# Designing a minibinder for a Branchiostoma RMI2-like protein

The target is a RecQ-mediated genome instability protein 2-like protein from Branchiostoma, possibly a single domain of it.

Target sequence: MGEKWKVPARKLFISQLAGGTQLAPGTSNSVGAAGTTLWHVQLNPISTKAWDVNLVWVQGTVVDCDVAGDWLTMDDGQGMAKVEQINSIPKARKNFDKGMYVMVVGYVLQCGTRPVLKAVKVQDLTNHVNHKVMWSLEVTDLQKY

The site includes an N-terminal stretch from Lys4 to Lys11, a strand surface bearing Trp57, Val105 and Lys121, and a helical region from Asn130 to Leu142.

The starting binder has 67 residues and no reliably predicted position on the target: SLEEELKEEAKKKKDPKLIKVSENQFVLVYRDKDNRIKYYLYIIDEDDDFVVHSEISKLIYEFLLSQ

Predicted complex (target, then binder):
């Protein structure tokens, strides 16, 4: 738990989780309940660059949300993800509305065309227009190598 | 506080410069072991004792500073 300064989240487009595969049975991935599963994610279909991820950072617009505030669906313009277990975050915001722009940090629970994330942090960026505008460039630049 | 912890973490880097870019966001500029300049964005949440951080490009760093 004292590793908050050492483990960065991996910035991705949601569509990049579509082809992610869980690391094979028999790999050593027995750790605590949150963030225990590693997913092999190929970042670019032309190159062989891939990451093994469990904690990811995505940003997008809320397109559907739970009345109780426990889940939302977000769209980053390239894909849609479901974000779950928001009520497990201490002091989590409980009221999300369609059209809000959010940052989500979470553990990947499921890859696929509609991946599922376990929320660690959800932040409303609706009034931070520059973060929205720059997201695509930021993800692309960090994945260059 | 998390801001004070971040200042202490920054001191561990070579030639650190910690820049506040918004209420909850900081950029750390420092040199790595190969003397290359690195830029990191930190988002801190004092209420939840959470830190999210990621490397950013020089281009994004310049954009954040131009605001």
């Amino acid at each position: 738990m004292g590793e908050k300064w050492k483990v960065p989240a991996r910035k991705l487009f949601i569509s990049q989780l579509a082809g992610g595969t869980q690391l094979a049975p028999g790999t050593s991935n027995s750790v605590g309940a949150a963030g225990t599963t590693l997913w092999h994610v190929q970042l670019n279909p032309i190159s062989t660059k891939a990451w093994d991820v469990n904690l990811v950072w995505v940003q997008g617009t809320v397109v559907d949300c739970d009345v109780a505030g426990d889940w939302l669906t977000m769209d980053d313009g390239q894909g849609m993800a479901k974000v779950e277990q928001i009520n497990s975050i201490p002091k989590a915001r409980k009221n999300f509305d369609k059209g809000m722009y959010v940052m989500v940090v979470g553990y990947v629970l499921q890859c696929g065309t509609r991946p599922v994330l376990k929320a660690v942090k959800v932040q409303d960026l609706t009034n931070h227009v520059n973060h929205k505008v720059m997201w695509s460039l930021e993800v692309t630049d960090l994945q260059k190598y | 506080s998390l801001e004070e912890e971040l200042k202490e973490e920054a001191k561990k880097k070579k030639d650190p410069k910690l820049i506040k870019v918004s209420e909850n966001q900081f950029v750390l500029v420092y040199r790595d072991k190969d003397n290359r300049i690195k830029y990191y964005l930190y988002i801190i949440d004092e209420d939840d004792d959470f830190v999210v951080h990621s490397e950013i490009s020089k281009l994004i760093y310049e954009f954040l500073l131009s605001q």

All structures and binding effects here are computed estimates that experiments would have to confirm. Each round makes replacements in the binder and compares the variant with the current lead, the best design so far.

## The binder's helices and nearby positions

Round 1. What does E9I+S57P+F63Y do, changing helix 1, a loop and helix 2 together?

Result: Predicted affinity is about the same. Neither version has a dependable placement, so there are no contacts to interpret. The starting design remains the lead.

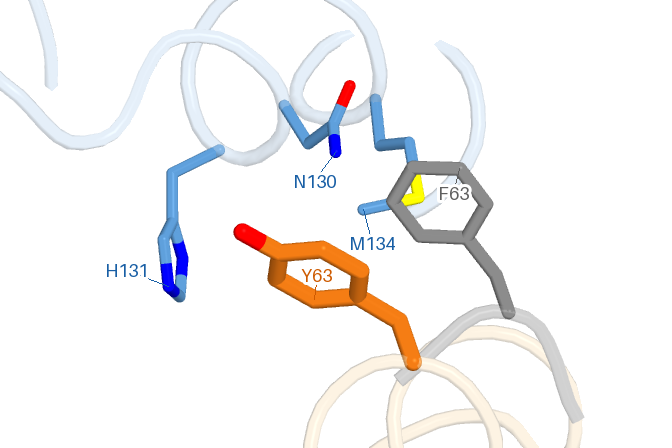
F63Y near target Asn130, His131 and Met134; in close-ups the old side chain is gray, the new one orange and the target's residues blue. Throughout, dashed lines are the polar contacts of just the one model drawn; the text counts only contacts that most of the models share.

Round 2. What follows from I60M in helix 2?

Result: A large predicted gain, and this variant becomes the current lead. The complex now has a well-defined arrangement, with binder Met60 resting against target Met134 and Glu138. Methionine is longer and more flexible than isoleucine, which plausibly lets it settle against the target helix.

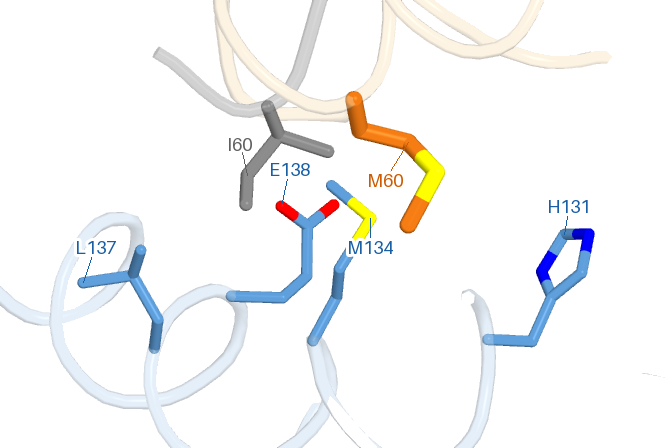
I60M with target His131, Met134, Leu137 and Glu138.

Round 3. How does E5Q+V52Y+F63Y, spanning both helices and strand 4, compare?

Result: Predicted affinity is much lower. Binder Glu5 forms a salt bridge with target Lys4 and a hydrogen bond to Trp5, and neutral Gln5 keeps neither. Bulky Tyr52 lies against target Lys121, giving up valine's contacts with Trp57 and Val105. Tyr63 gains a hydrogen bond to target Asn130 but loses phenylalanine's contact with His131. Any of these replacements could contribute.

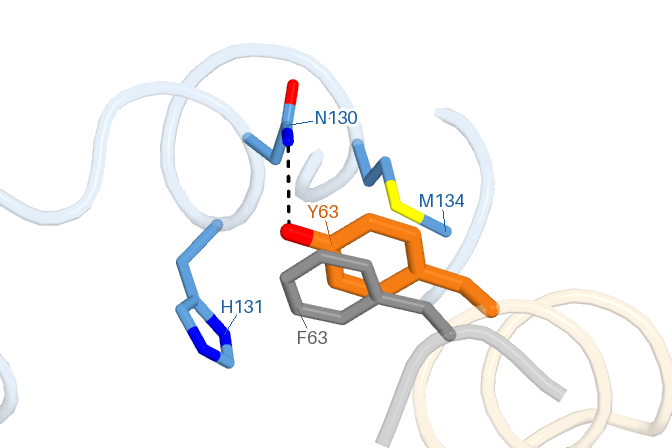
F63Y with target Asn130, His131 and Met134.

Round 4. What happens with L6P+L59E+F63I, all in helices?

Result: The predicted loss is large, and the binder can no longer be placed reliably. In the lead, Leu6 touches target Trp5, Leu59 touches Met134, and Phe63 covers Asn130, His131 and Met134. Proline tends to break helices, glutamate puts charge at a nonpolar contact, and isoleucine has less reach than phenylalanine, but their effects cannot be separated here.

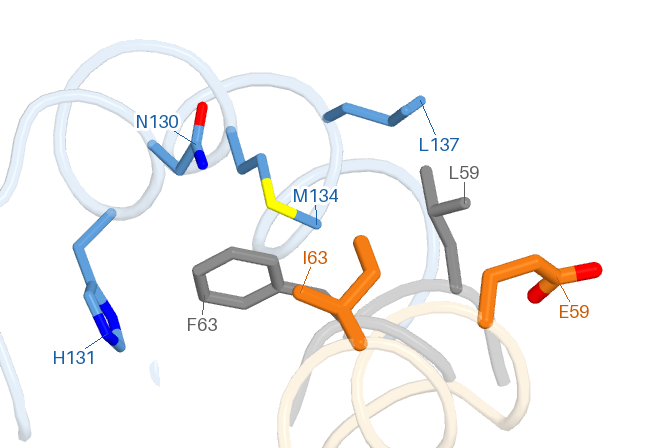
F63I+L59E, laid onto the earlier design's pose, with target Asn130, His131, Met134 and Leu137.

Round 5. What does F63M do on its own?

Result: It is expected to enhance affinity, and joins Met60 in the current lead. Binder Met63 meets the same target residues as the ring it replaces, Asn130, His131 and Met134, while Val52 adds contact with target Lys121. A flexible chain may fit this helical surface more comfortably than a rigid ring.

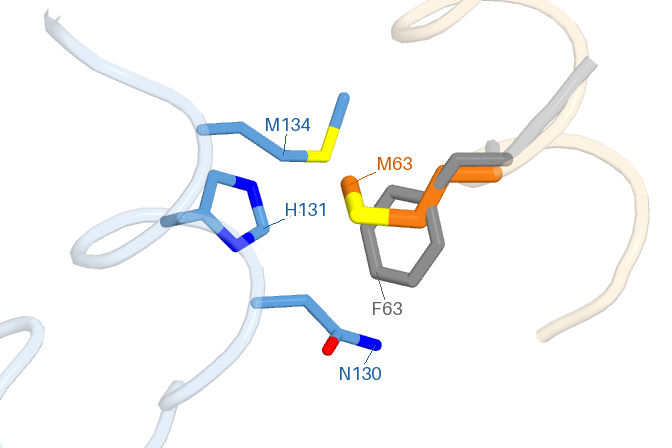
F63M with target Asn130, His131 and Met134.

## Strand 4 and its continuation into helix 2

Round 6. How does E55A in strand 4 fare?

Result: Predicted affinity is essentially unchanged, so the lead stays. Binder Glu55 hydrogen-bonds through its backbone to target Lys11 and lies against Leu142, whereas alanine only grazes them. The glutamate side chain appears dispensable.

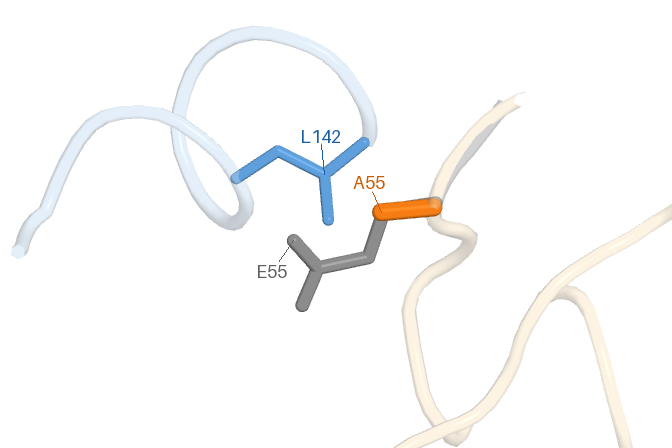
E55A with target Leu142.

Round 7. What about S54D, one position earlier?

Result: This is expected to reduce affinity sharply. Binder Ser54 hydrogen-bonds to the backbone of target Ala9 and nestles against Ala9 and Trp57. Aspartate keeps only the Ala9 packing, and binder Met60 loses target Met134. A new salt bridge between binder Asp45 and target Lys121 does not compensate. The space probably suits neither added bulk nor charge.

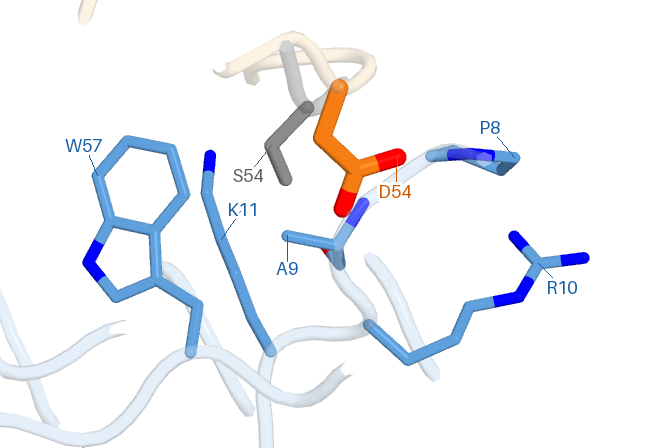
S54D with target Pro8, Ala9, Arg10, Lys11 and Trp57.

Round 8. What is the effect of M60V in helix 2?

Result: A large predicted loss. Valine still touches target Glu138 but no longer Met134, and binder Val52 and Ser57 also lose contacts. Together with the starting isoleucine, this suggests that shorter, branched side chains lack the reach needed here.

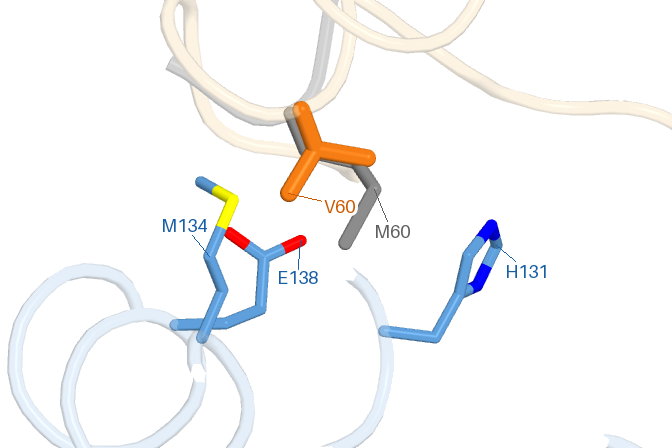
M60V with target His131, Met134 and Glu138.

Round 9. How does S54M compare with the lead?

Result: Predicted affinity is far lower. Serine's contacts with target Ala9 and Trp57 give way to a complex with no dependable arrangement. Since uncharged methionine and charged aspartate both fare poorly, limited room is the likely shared cause.

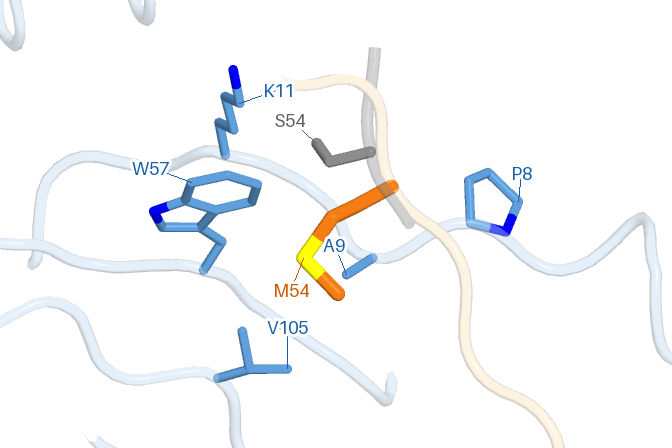
S54M with target Pro8, Ala9, Lys11, Trp57 and Val105.

Round 10. What comes of H53L, also in strand 4?

Result: Predicted affinity is lower. Leucine preserves the packing against target Trp5, Val7 and Pro8, and the backbone pairing with Ala9. It cannot reproduce histidine's hydrogen bond to the Trp5 backbone, and binder Glu5 also loses its hydrogen bond to Trp5. The polar ring seems to do more than fill space.

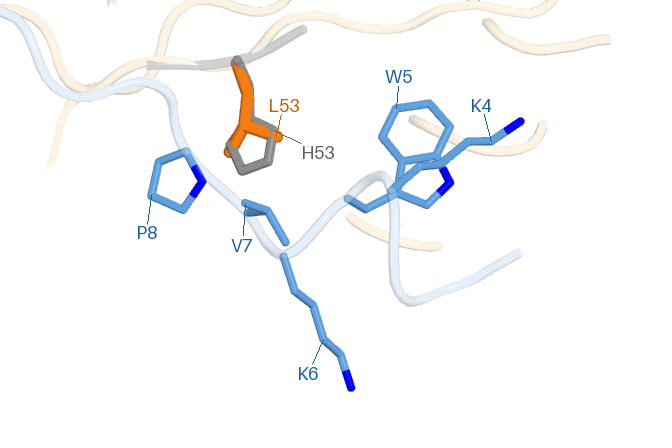
H53L with target Lys4, Trp5, Lys6, Val7 and Pro8.

Round 11. What does V52T do in the same strand?

Result: The replacement brings a predicted loss. Binder Val52 touches target Trp57, Val105 and Lys121, while threonine retains only Val105. The two side chains have similar shapes, so a hydroxyl in place of a methyl probably suits this largely nonpolar patch poorly.

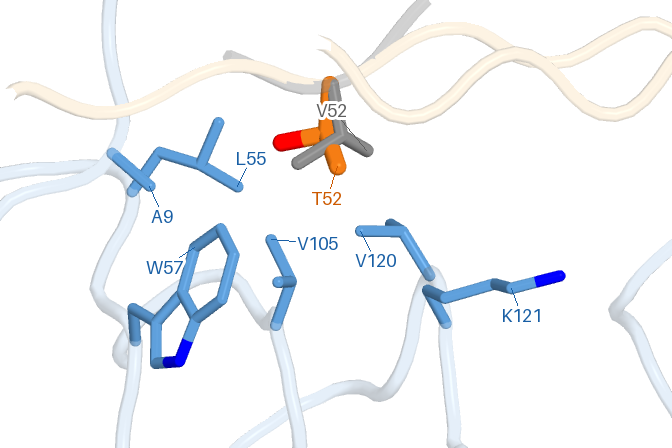
V52T with target Ala9, Leu55, Trp57, Val105, Val120 and Lys121.

Round 12. What follows from S57Q in the loop before helix 2?

Result: It is expected to reduce affinity greatly. Binder Ser57 hydrogen-bonds to target Glu138 through both backbone and side chain. Glutamine gives these up, bonding to Asp141 and touching Leu137 instead. Binder His53 and Ser54 also lose their hydrogen bonds to target Ala9, suggesting that the longer side chain shifts the neighboring strand.

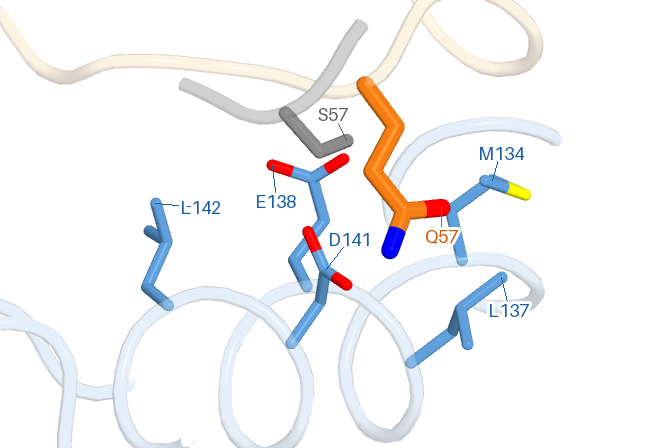
S57Q with target Met134, Leu137, Glu138, Asp141 and Leu142.

## Helix 1, the strands and the loops

Round 13. How does L6F in helix 1 fare?

Result: Predicted affinity holds about level, and the lead keeps Leu6. Both side chains lie against target Trp5. Elsewhere contacts are traded: binder Asp48 gains a salt bridge to target Lys121, for example, while Asp49 loses one to Lys4. The larger ring offers no evident advantage.

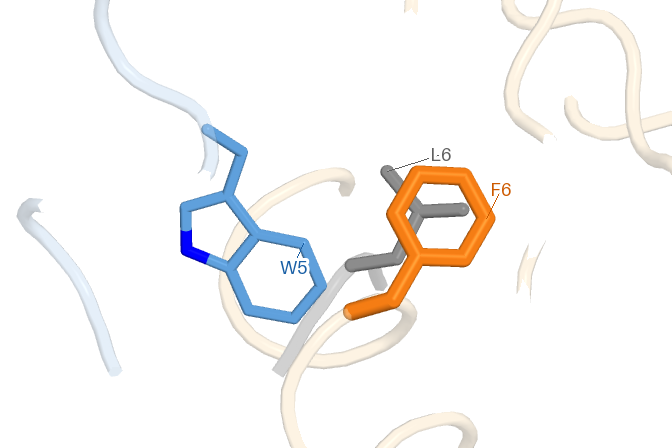
L6F with target Trp5.

Round 14. What happens with I43Q+V51Y+M63Q, in strand 3, strand 4 and helix 2?

Result: Predicted affinity is lower. Gln43 only brushes target Trp57 and Lys121, where isoleucine packs, and Gln63 keeps Met134 but loses Asn130 and His131. Tyr51 adds hydrogen bonding to the backbone of target Lys4 and Trp5. Lost nonpolar packing may outweigh that addition, though no replacement is tested alone.

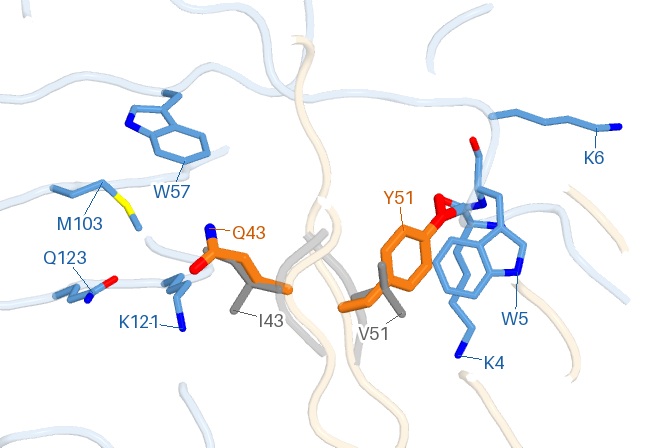
V51Y+I43Q with target Lys4, Trp5, Lys6, Trp57, Met103, Lys121 and Gln123.

Round 15. What is the effect of E9N in helix 1?

Result: A predicted loss. Binder Glu9 rests against target Trp5, which the shorter asparagine scarcely reaches. Asparagine is also less suited to helices, so both reach and local structure may matter.

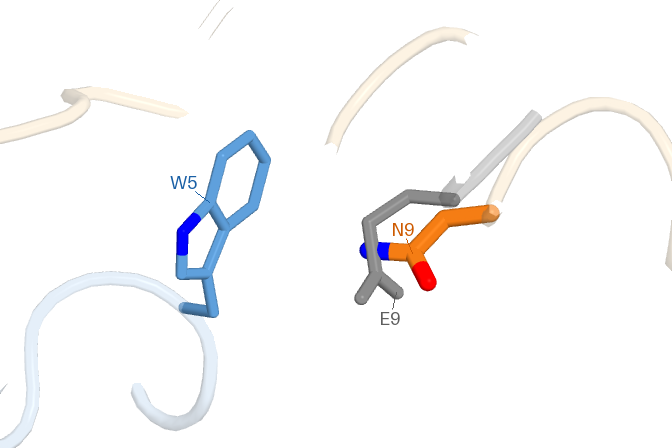
E9N with target Trp5.

Round 16. What does Y40E do in strand 3?

Result: There is no appreciable predicted change, and Tyr40 stays. The tyrosine only skims target Pro8, and glutamate makes no persistent target contact. This position appears peripheral enough to tolerate very different chemistry.

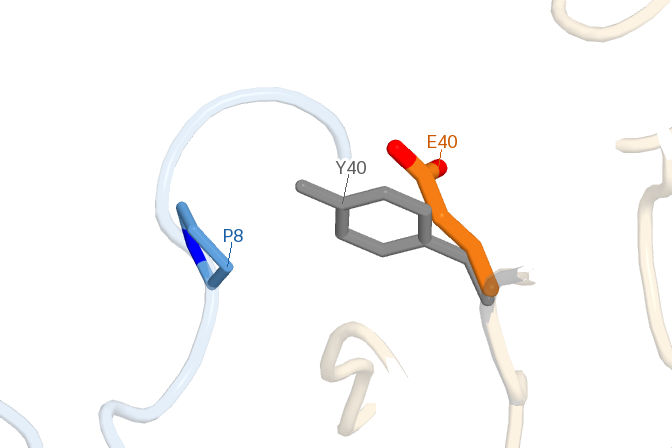
Y40E with target Pro8.

Round 17. How does E5N+D47A+Q67N, in helix 1, a loop and the C-terminus, compare?

Result: Predicted affinity is much lower. Asn5 still touches target Trp5 but loses glutamate's hydrogen bond to it and the salt bridge to Lys4. Ala47 gives up aspartate's salt bridge to target Lys91, while position 67 has little contact either way. Removing acidic partners for the lysines is a plausible cause, although the blame cannot be divided.

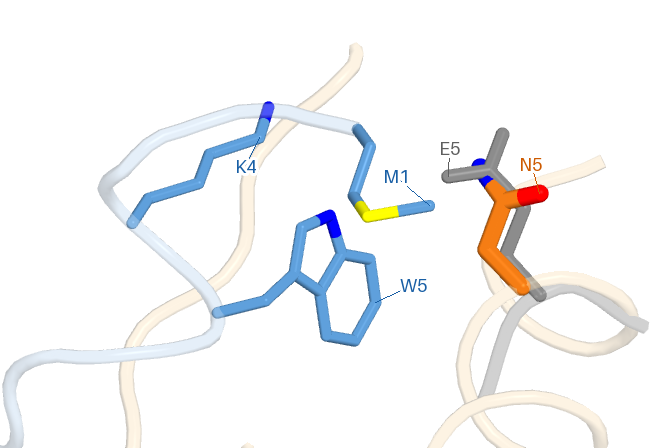
E5N with target Met1, Lys4 and Trp5.

Round 18. What follows from S54A+E55M+I56V, where strand 4 enters the loop?

Result: The combination is expected to enhance affinity and becomes the current lead. Ala54 keeps serine's packing against target Ala9 and Trp57 without its hydrogen bond, consistent with small size being the main requirement. Met55 retains the backbone bond to target Lys11 and the contact with Leu142, which may prefer a nonpolar neighbor. Val56, like isoleucine, hardly meets the target. The contacts do not clearly explain the gain, and no single replacement can be credited.

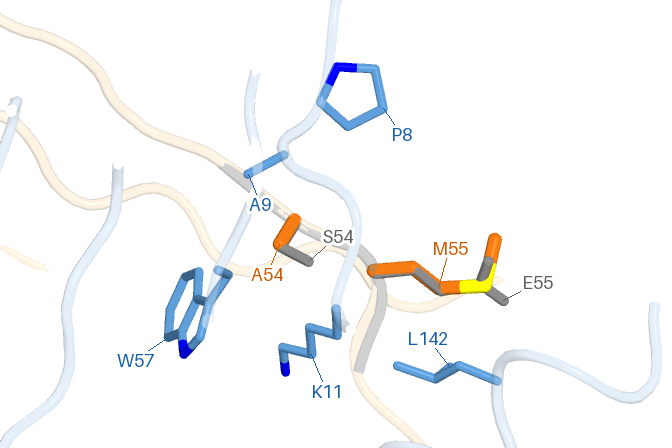
S54A+E55M with target Pro8, Ala9, Lys11, Trp57 and Leu142.

## The whole interface

The best design overall carries S54A+E55M+I56V+I60M+F63M. Its predicted affinity is far higher than that of the start, and its interface is modelled with confidence.

Final sequence: SLEEELKEEAKKKKDPKLIKVSENQFVLVYRDKDNRIKYYLYIIDEDDDFVVHAMVSKLMYEMLLSQ

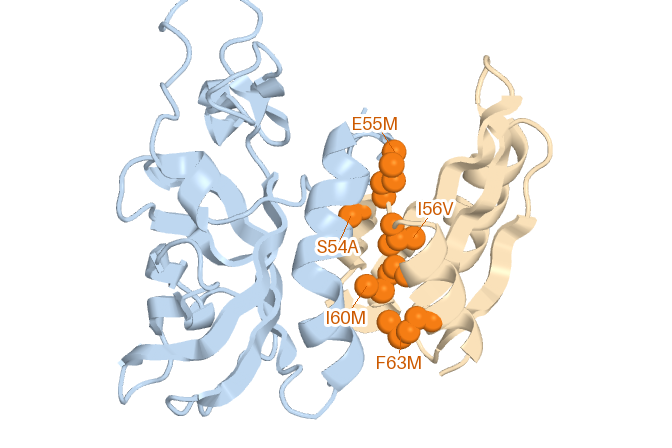
The final complex, with the target pale blue, the binder pale orange and side chains that differ from the start as orange spheres.

## What this target wants from a binder

Against the target helix around Met134, the predictions favor long, flexible, nonpolar side chains: methionine at binder positions 60 and 63, with Leu59 alongside. Small, polar Ser57 suits target Glu138.

Along binder strand 4, they favor nonpolar Val52 by target Val105, hydrogen-bonding His53 by the N-terminal backbone, and alanine or serine at position 54. Met55 and Val56 are supported only in combination with Ala54.

Around target Trp5, the preferred designs keep binder Glu5, Glu9 and a hydrophobic residue at position 6. They also keep Ile43 against target Trp57 and acidic residues facing Lys4 and Lys91, though that evidence comes from combined replacements.

The predictions argue against larger side chains at binder positions 54 and 57, shorter branched ones at 60, threonine at 52, leucine at 53 and asparagine at 9.